# Shaping a minibinder for a Ruminococcus amidase

The target is an N-acetylmuramoyl-L-alanine amidase from Ruminococcus, or possibly one domain of it. Enzymes of this class cleave bacterial cell-wall peptidoglycan.

Target sequence: MIAMQIQNAYLTHNRPKTRRSRTTAIAVHWVANPNSTAMANRNYFNTTSRAVSSNYIIGLQGEILCCIPDEETSWCTNEANSYTVSVECCHPDWTGCFTGKTYTSLVELTAQLCQKYHLDPQNGGVIRHYDVTRKICPKWFVPASRGGSDTNDERHWKQFLHDVARQMQRGSTAISTPAAEPDSYRVRVTVDALRIRKGAGTSYAITGCIRDKGVYTIIKTCGNWGKLKSGAGWICLGYCRKL

Starting binder, 65 residues: STDEEDRRLNAIRRALERRLAALQRQAARSGSDSPSIQRQIQAVMARMDVVEAKLIALEGIAPPR

This is the structural model for those sequences.
């Protein structure tokens, strides 16, 4: 077992103290304040009027602060607040590249959270703020064509997801399947009618409705949302059972 | 209808987003030391969480044919 040290530094402000009913993804962020420390960012959350907070902050030296217990909602990822644990990462400069110690801690913490919540990092269990709102966050994992520091084919992001998956497997000496790039998978719709949206969220236009409990192929996952192979749009995976 | 309720809830979300932005601008002018402004911001964030939960609940309810 890899021992990871997390320091509790609970907020008294910007902490709603509401328990999240489901955790379906880990949301990764950068603090967007170069060379700032984890504690400085925690104190910012604890004083700011902007209604912003995260569950965790990872500092420049890899130190991990827990600002809000991961079972509780934080205010970090817009509509995804209802289903994500949020992790904010410190960075030395405006490229957003993380120090080696910050990156190592991010991989370890994310892997531990994915194990706790039974999430597949390569099948929608780990997302960016960018995936929810197209905010350039975390910049190191956002494609350059969208204003980020990643390659256009998302080399940094894909490598991170692979590293998380490998970290989750370190306690195994048996055959383990490395997590591949998220591939298509099948789900069964568990309700009589399920809305289809133009994008991955309730703010996107409704484009249709599935009116049976049929089996559908998902070709892309963003948190609690899956993109249908047919091209009809995105559906809420909370109303589906993975096959 | 559930489509009408979805439109209504999304309109409320957009109004709450506008109110949040206005409160944040007000807080920036006062230096973020007003407890009243902080409470209003926190209340808006909490209301947006409730609106999202209601919108998610509608995703699995059949609209009228």
């Amino acid at each position: 077992m890899i021992a990871m040290q997390i320091q509790n530094a609970y907020l008294t402000h910007n902490r709603p103290k509401t328990r999240r009913s489901r955790t379906t993804a880990i949301a990764v962020h950068w603090v967007a304040n170069p060379n700032s420390t984890a504690m400085a960012n925690r104190n910012y959350f604890n004083t700011t009027s902007r209604a912003v907070s995260s569950n965790y902050i990872i500092g420049l030296q890899g130190e991990i602060l827990c600002c809000i217990p991961d079972e509780e909602t934080s205010w970090c990822t817009n509509e995804a607040n209802s289903y994500t644990v949020s992790v904010e990462c410190c960075h030395p400069d405006w490229t957003g590249c993380f120090t080696g110690k910050t990156y190592t801690s991010l991989v370890e913490l994310t892997a531990q959270l994915c194990q706790k919540y039974h999430l597949d990092p390569q099948n929608g269990g780990v997302i960016r703020h960018y995936d929810v709102t197209r905010k350039i966050c975390p910049k190191w994992f956002v494609p350059a064509s969208r204003g980020g520091s990643d390659t256009n084919d998302e080399r940094h992001w894909k490598q991170f997801l692979h590293d998380v998956a490998r970290q989750m497997q370190r306690g195994s000496t048996a055959i383990s399947t490395p997590a591949a790039e998220p591939d298509s998978y099948r789900v069964r719709v568990t309700v009589d009618a399920l809305r289809i949206r133009k994008g991955a969220g309730t703010s996107y236009a409704i484009t249709g409705c599935i009116r049976d409990k049929g089996v559908y192929t998902i070709i892309k996952t963003c948190g609690n949302w899956g993109k249908l192979k047919s091209g009809a749009g995105w559906i809420c995976l909370g109303y589906c059972r993975k096959l | 209808s559930t489509d009408e309720e979805d439109r209504r809830l999304n309109a409320i979300r957009r109004a709450l987003e506008r109110r949040l932005a206005a409160l944040q601008r007000q807080a920036a002018r006062s230096g973020s030391d007003s407890p009243s402004i902080q409470r209003q911001i926190q209340a808006v964030m909490a209301r947006m969480d409730v609106v999202e939960a209601k919108l998610i609940a509608l995703e699995g309810i059949a609209p009228p044919r």

The starting site centers on the target's positively charged strand residues R195 and R197, together with loop residue T202 and a patch formed by W225, C236 and Y239. The binder meets it with two helices.

All structures and outcomes here are computed predictions, plausible but untested by experiment. Each candidate adds substitutions to the best design so far, called the reference.

## I61S

Binder loop residue I61 only grazes target A193. What is I61S likely to do to binding?

Likely nothing, so the reference stays. The pose shifts, but serine makes the same glancing contact, suggesting that a hydrophobic side chain contributes little here.

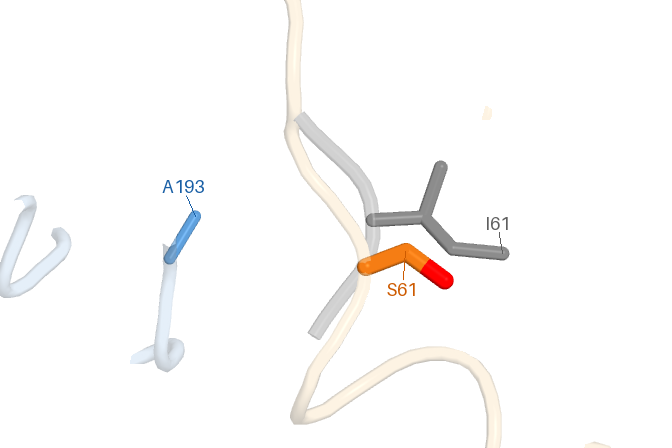
I61S beside target A193, with the old side chain in gray, the new one in orange and target residues in blue. Here and below, any dashes link polar atoms that lie close in one sampled model; the discussion ignores those that don't recur across predictions.

## D49T

D49, on the binder's second helix, has no stable partner on the target. How does D49T compare with the reference?

It probably matches the reference and is not adopted. Threonine brushes target K139 and G147, and in a shifted pose binder M48 meets target W94 while binder I56 meets target W225. These additions bring no evident benefit.

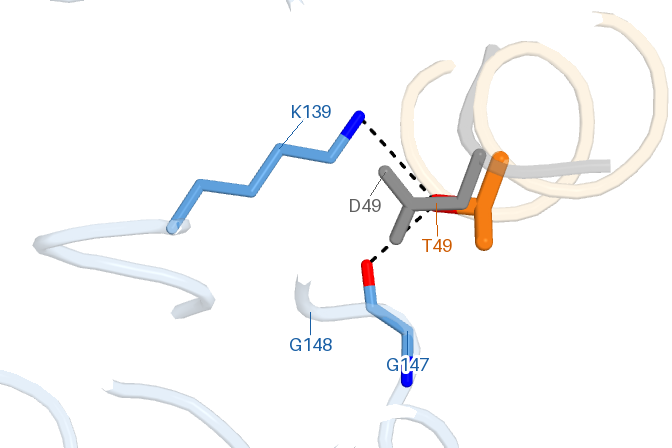
D49T with target K139, G147 and G148.

## E59Q

Binder E59, on the second helix, forms salt bridges with target R195 and R197 and a backbone-to-backbone hydrogen bond with R195. It also rests against target R195, T202, W225, C236 and Y239. Is E59Q one to keep, cut or shrug at?

Cut it; predicted binding worsens. The candidate finds no reliable pose. Glutamine has nearly glutamate's shape without its charge, so the attraction to the arginines probably matters.

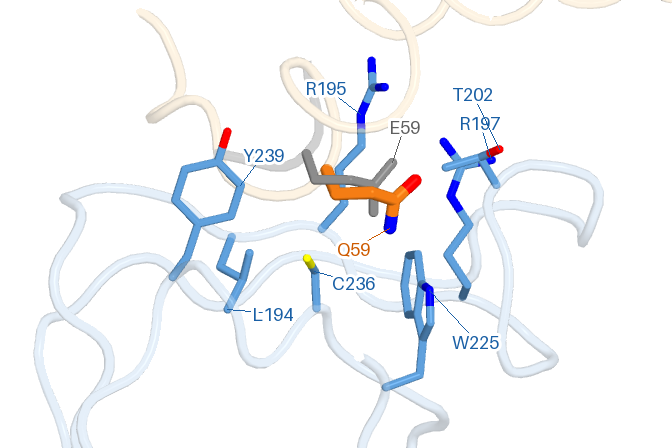
E59Q among target R195, R197, T202, W225 and Y239.

## D6W/E52R/E59Y

Binder D6, on the first helix, pairs with target R195 and R197, as binder E59 does, and touches target I206. Binder E52 hydrogen-bonds to target T202. Would D6W/E52R/E59Y strengthen the grip?

No, the predicted grip is far weaker, and the placement is uncertain. Replacing the arginines' acidic partners with bulky rings is a plausible cause, though the substitutions cannot be judged separately.

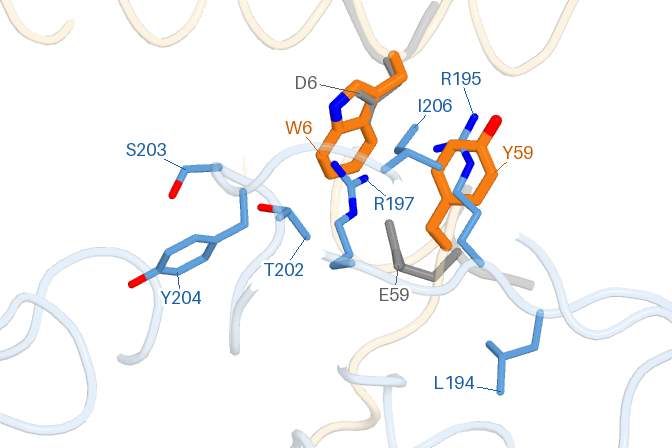
E59Y and D6W near target R195, R197, T202 and I206.

## D3S/D6V/A62T

Binder D3 forms a salt bridge with target R195, and binder D6 with both R195 and R197. Binder loop residue A62 skims target A193 and R211. Is the binder improved by D3S/D6V/A62T?

It appears not; modelled binding worsens sharply, with no dependable pose. Serine and valine cannot make salt bridges, so the first helix may lose its hold on the arginines.

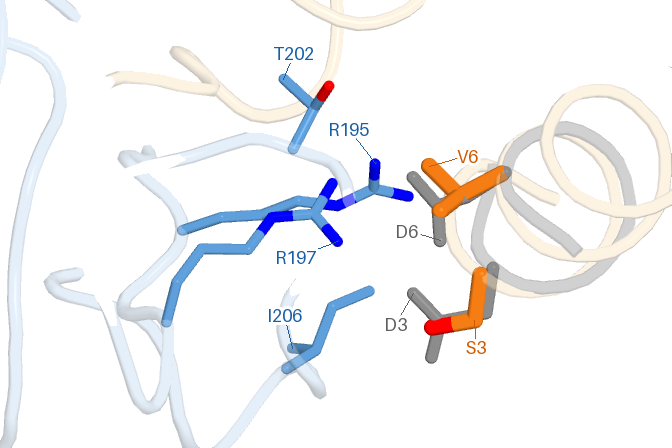
D6V and D3S with target R195, R197, T202 and I206.

## N10D/Q42R/E59D

Binder N10 hydrogen-bonds to the backbone of target T202, binder Q42 makes no lasting contact, and binder E59 engages the target arginines. How is binding affected by N10D/Q42R/E59D?

Very negatively in the prediction, which settles on no clear arrangement. Aspartate at position 10 lacks asparagine's hydrogen-bond donor, while at 59 it keeps the charge but shortens the reach. Either change, or the added arginine, could be responsible.

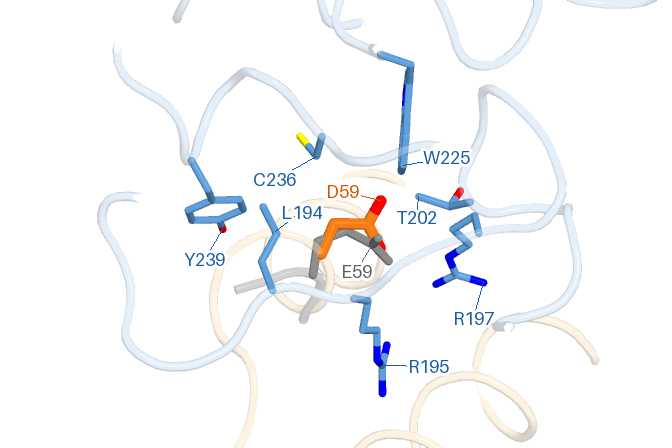
E59D among target R195, R197, T202, W225 and Y239.

## E52Q

Binder E52, on the second helix, hydrogen-bonds to target T202. What is E52Q likely to do to binding?

Likely very little, and the starting design remains the reference. Glutamine keeps that bond and leans on target E79, so the charge seems dispensable here. Binder E59 also loses its salt bridge to target R195 without an apparent net cost.

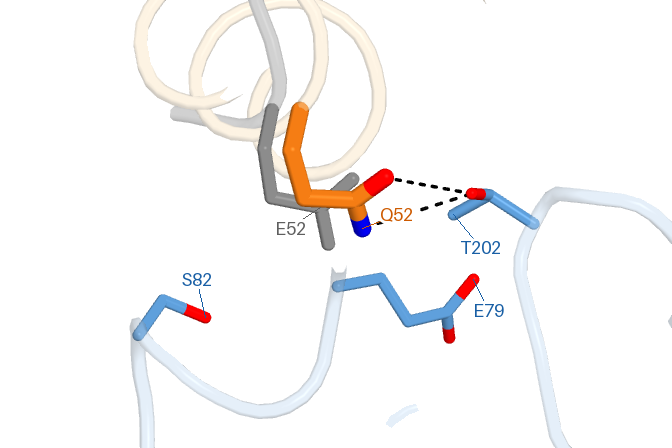
E52Q with target E79, S82 and T202.

## S32F/I56F/E59I

Binder loop residue S32 has no regular target contact. Binder I56 lies against target T202 and hydrogen-bonds through its backbone to target Y239, while binder E59 pairs with the arginines. How does S32F/I56F/E59I measure up?

It probably underperforms the reference by a wide margin, and no trustworthy pose emerges. Losing the acid at 59 would fit the E59Q result, although the phenylalanines may also contribute.

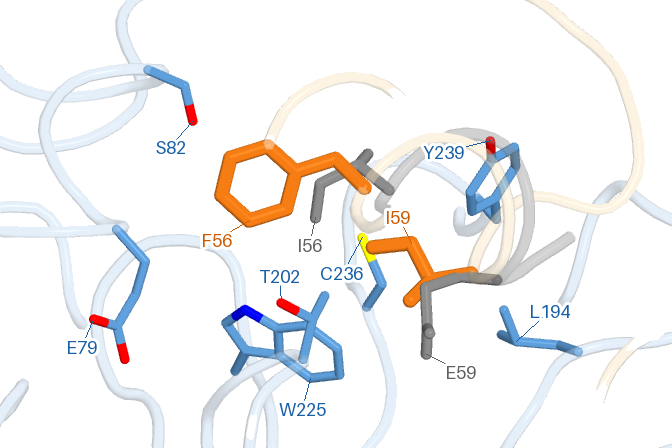
E59I and I56F near target T202, W225, C236 and Y239.

## D6Y/N10H/M45L

Binder D6 pairs with target R195 and R197, binder N10 bonds to the backbone of target T202, and binder M45 has no consistent partner. What is the call on D6Y/N10H/M45L: keep, cut or indifferent?

Cut; computed binding is much worse, and the pose is unresolved. Once again a set that removes D6 fares badly, which points to that acid without isolating its role.

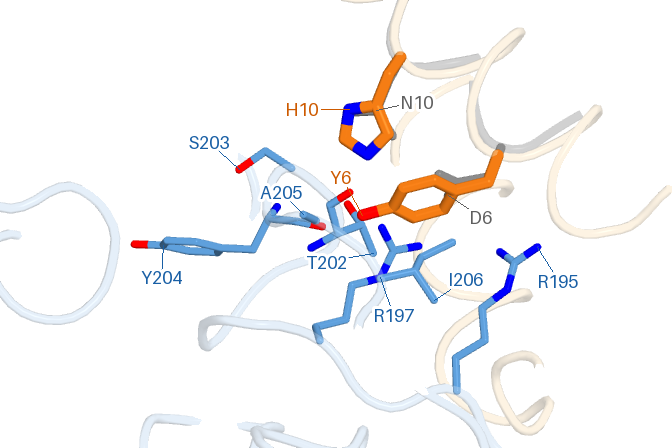
D6Y and N10H near target R195, R197, T202 and I206.

## T2Y/N10S/R13K

On the binder's first helix, T2 hydrogen-bonds to target R195. Binder N10 and R13 bond to target T202, and R13 also touches target S203. Would T2Y/N10S/R13K tighten the hold on the target?

No, it is predicted to weaken it. Tyrosine only brushes target R195 and serine has no stable contact, though lysine bonds to target T202 and S203. The pose shifts, bringing binder L20, Q42 and M45 against target W94, I136 and W30, respectively. The lost hydrogen bonds may outweigh this packing.

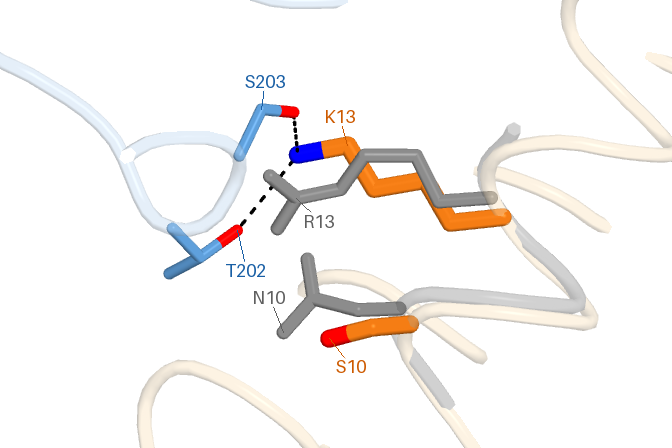
R13K and N10S with target T202 and S203.

## A27E

A27, on the binder's first helix, makes no sustained contact with the target. Is the binder improved by A27E?

It appears so; predicted binding improves, and this candidate becomes the reference. The pose shifts so that binder E17 and L20 rest on target W94, and binder R13 on target T202. The glutamate itself has no steady partner, so its own contacts do not explain the gain. Longer-range attraction to target R50 is one possibility.

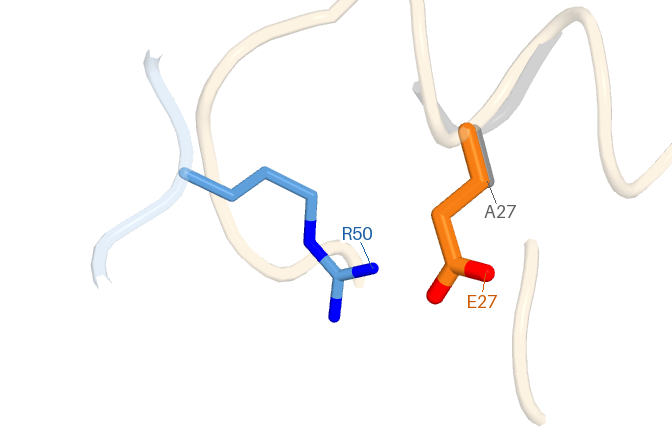
A27E with target R50.

## N10L/E52Q/E59M

Binder N10 and E52 hydrogen-bond to target T202, and binder E59 still pairs with target R195 and R197. How does binding respond to N10L/E52Q/E59M?

It is expected to suffer greatly, and the binder cannot be placed with confidence. E52Q alone is neutral in the starting design, so suspicion falls on leucine and methionine, whose nonpolar side chains cannot replace the hydrogen bond or the salt bridges.

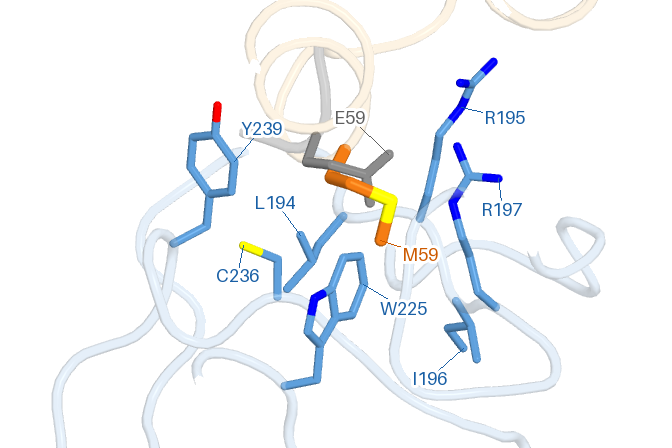
E59M among target R195, R197, W225, C236 and Y239.

## D3R/S32Y/E52Y

Binder D3 pairs with target R195, binder S32 lacks a stable partner, and binder E52 bonds to target T202. What is D3R/S32Y/E52Y likely to do to binding?

Likely diminish it. Binder R3 only grazes target R195 and I206, binder Y32 stays unengaged, and binder Y52 lies against target T95. New backbone hydrogen bonds reach target R50 and R195, but binder positions 13, 52 and 56 all let go of target T202. That loss, or placing a positive charge near target R195, may explain the decline.

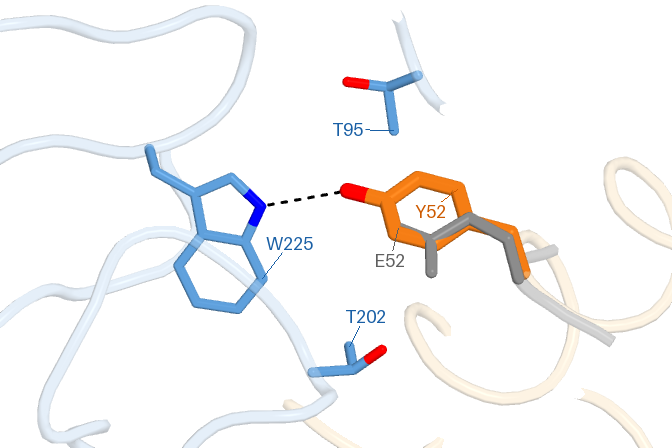
E52Y with target T95, T202 and W225.

## A46Y/D49A/E59D

On the binder's second helix, A46 has no lasting contact, while D49 now forms a salt bridge with target K139. Binder E59 reaches target R195, R197, T202 and the W225 patch. How does A46Y/D49A/E59D compare with the reference?

It probably outperforms it, and becomes the new reference with A27E retained. Binder Y46 rests on target R146 and G147, and binder A49 on G147 too. Binder D59 keeps the backbone bond to target R195 and the salt bridge to R197, but gives up the R195 salt bridge and most of the packing.

Elsewhere, binder A28 meets target Y44, while binder D3 loses its salt bridge to target R195. The new packing around target G147 may be what helps, though no substitution can be credited alone. E59D also occurs in the unfavorable N10D/Q42R/E59D, so the accompanying changes seem to matter.

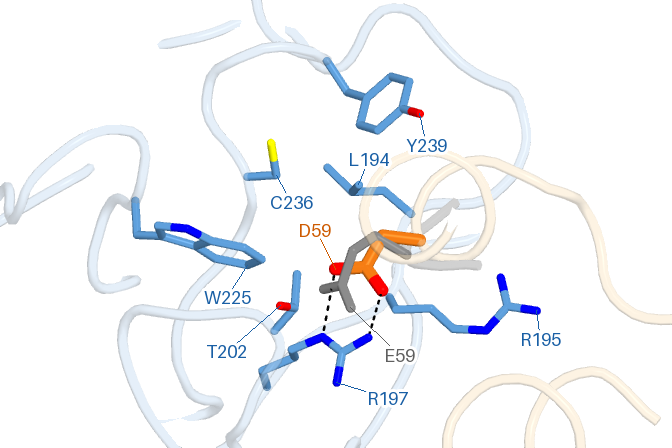
E59D beside target R195, R197, T202, W225 and Y239.

## R13D/Q38W/D59E

Binder R13 rests on target S203, binder Q38 skims target K135, and binder D59 engages target R195 and R197. Should R13D/Q38W/D59E be kept, cut or treated as neutral?

Cut; predicted binding falls steeply, with no convincing pose. Glutamate serves at 59 in earlier references, so the charge reversal at 13 or the bulky tryptophan is more suspect. Still, the longer acid might fit this version of the interface less well.

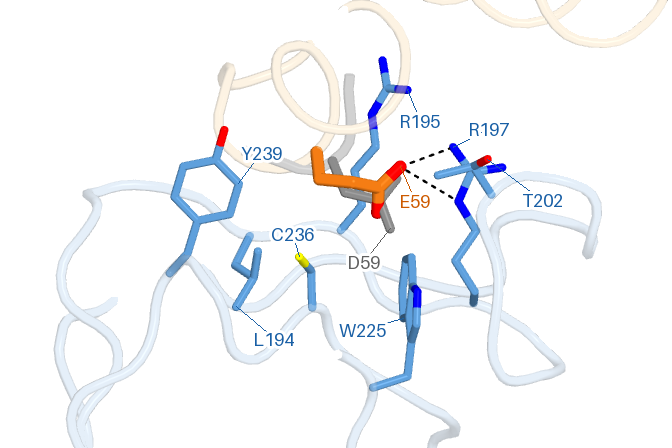
D59E among target R195, R197, T202, W225 and Y239.

## Q24Y

Q24, on the binder's first helix, lies against target N33 and W94. Would Q24Y strengthen the grip?

No, modelled binding stays roughly where it is, and glutamine is retained. Tyrosine keeps the contact with target W94 and exchanges target N33 for A32, apparently an even trade.

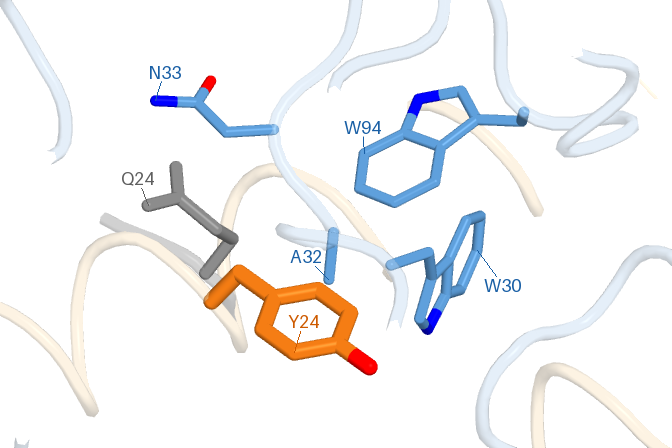
Q24Y with target W30, A32, N33 and W94.

## A21T/Q24Y/A49S

Binder A21 just reaches target W94, binder Q24 touches target N33 and W94, and binder A49 sits on target G147. Is the binder improved by A21T/Q24Y/A49S?

It appears not; predicted binding hardly changes, and the reference stands. Threonine hydrogen-bonds to target W94, and tyrosine again meets target A32 and W94. Serine stays on target G147 and bonds to the backbone of target A144. These new bonds may merely repay the cost of taking the hydroxyl groups out of water.

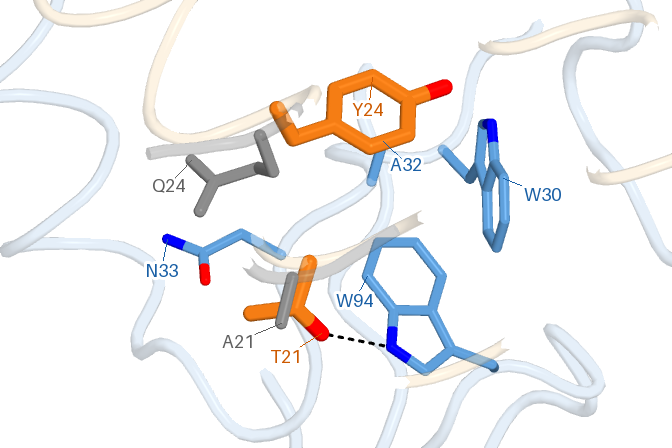
Q24Y and A21T with target W30, A32, N33 and W94.

## What this target wants from a binder

The best design carries A27E/A46Y/D49A/E59D. It is predicted to bind far better than the starting design, and its interface is modelled with confidence.

Its sequence: STDEEDRRLNAIRRALERRLAALQRQEARSGSDSPSIQRQIQAVMYRMAVVEAKLIALDGIAPPR

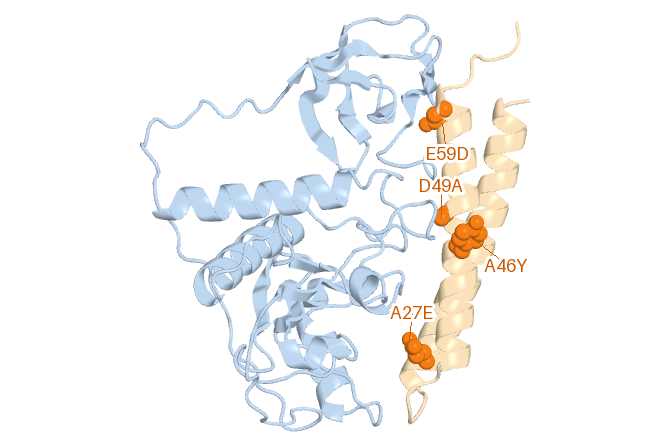
The whole final complex, with the target in pale blue, the binder in pale orange and the side chains that differ from the start as orange spheres.

Above all, the predictions favor acids at binder positions 6 and 59, both of which pair with target R197 in the best design. The evidence is most direct at 59, where a neutral look-alike is unfavorable and either glutamate or aspartate can serve in a suitable setting. Salt bridges to target R195 seem more expendable, although the binder still hydrogen-bonds to that residue.

Around target T202 and S203, the predictions favor keeping binder N10 and R13, though both are changed only in combinations. Binder position 52 accepts glutamate or glutamine as a hydrogen-bonding partner, and hydrophobic binder I56 covers target W225, C236 and Y239.

The favored interface also extends along both helices. Binder E27 ends up in a salt bridge with target R50, and binder E17, L20, Q24 and M48 gather around target W94. An aromatic side chain at binder position 46 and a small one at 49 suit the target loop at R146 and G147.

The predictions argue against uncharged replacements at binder positions 6 and 59, and against combinations that disturb the contacts with target T202. Extra aromatic bulk at binder position 24 and added hydroxyl groups at 21 and 49 bring no expected gain.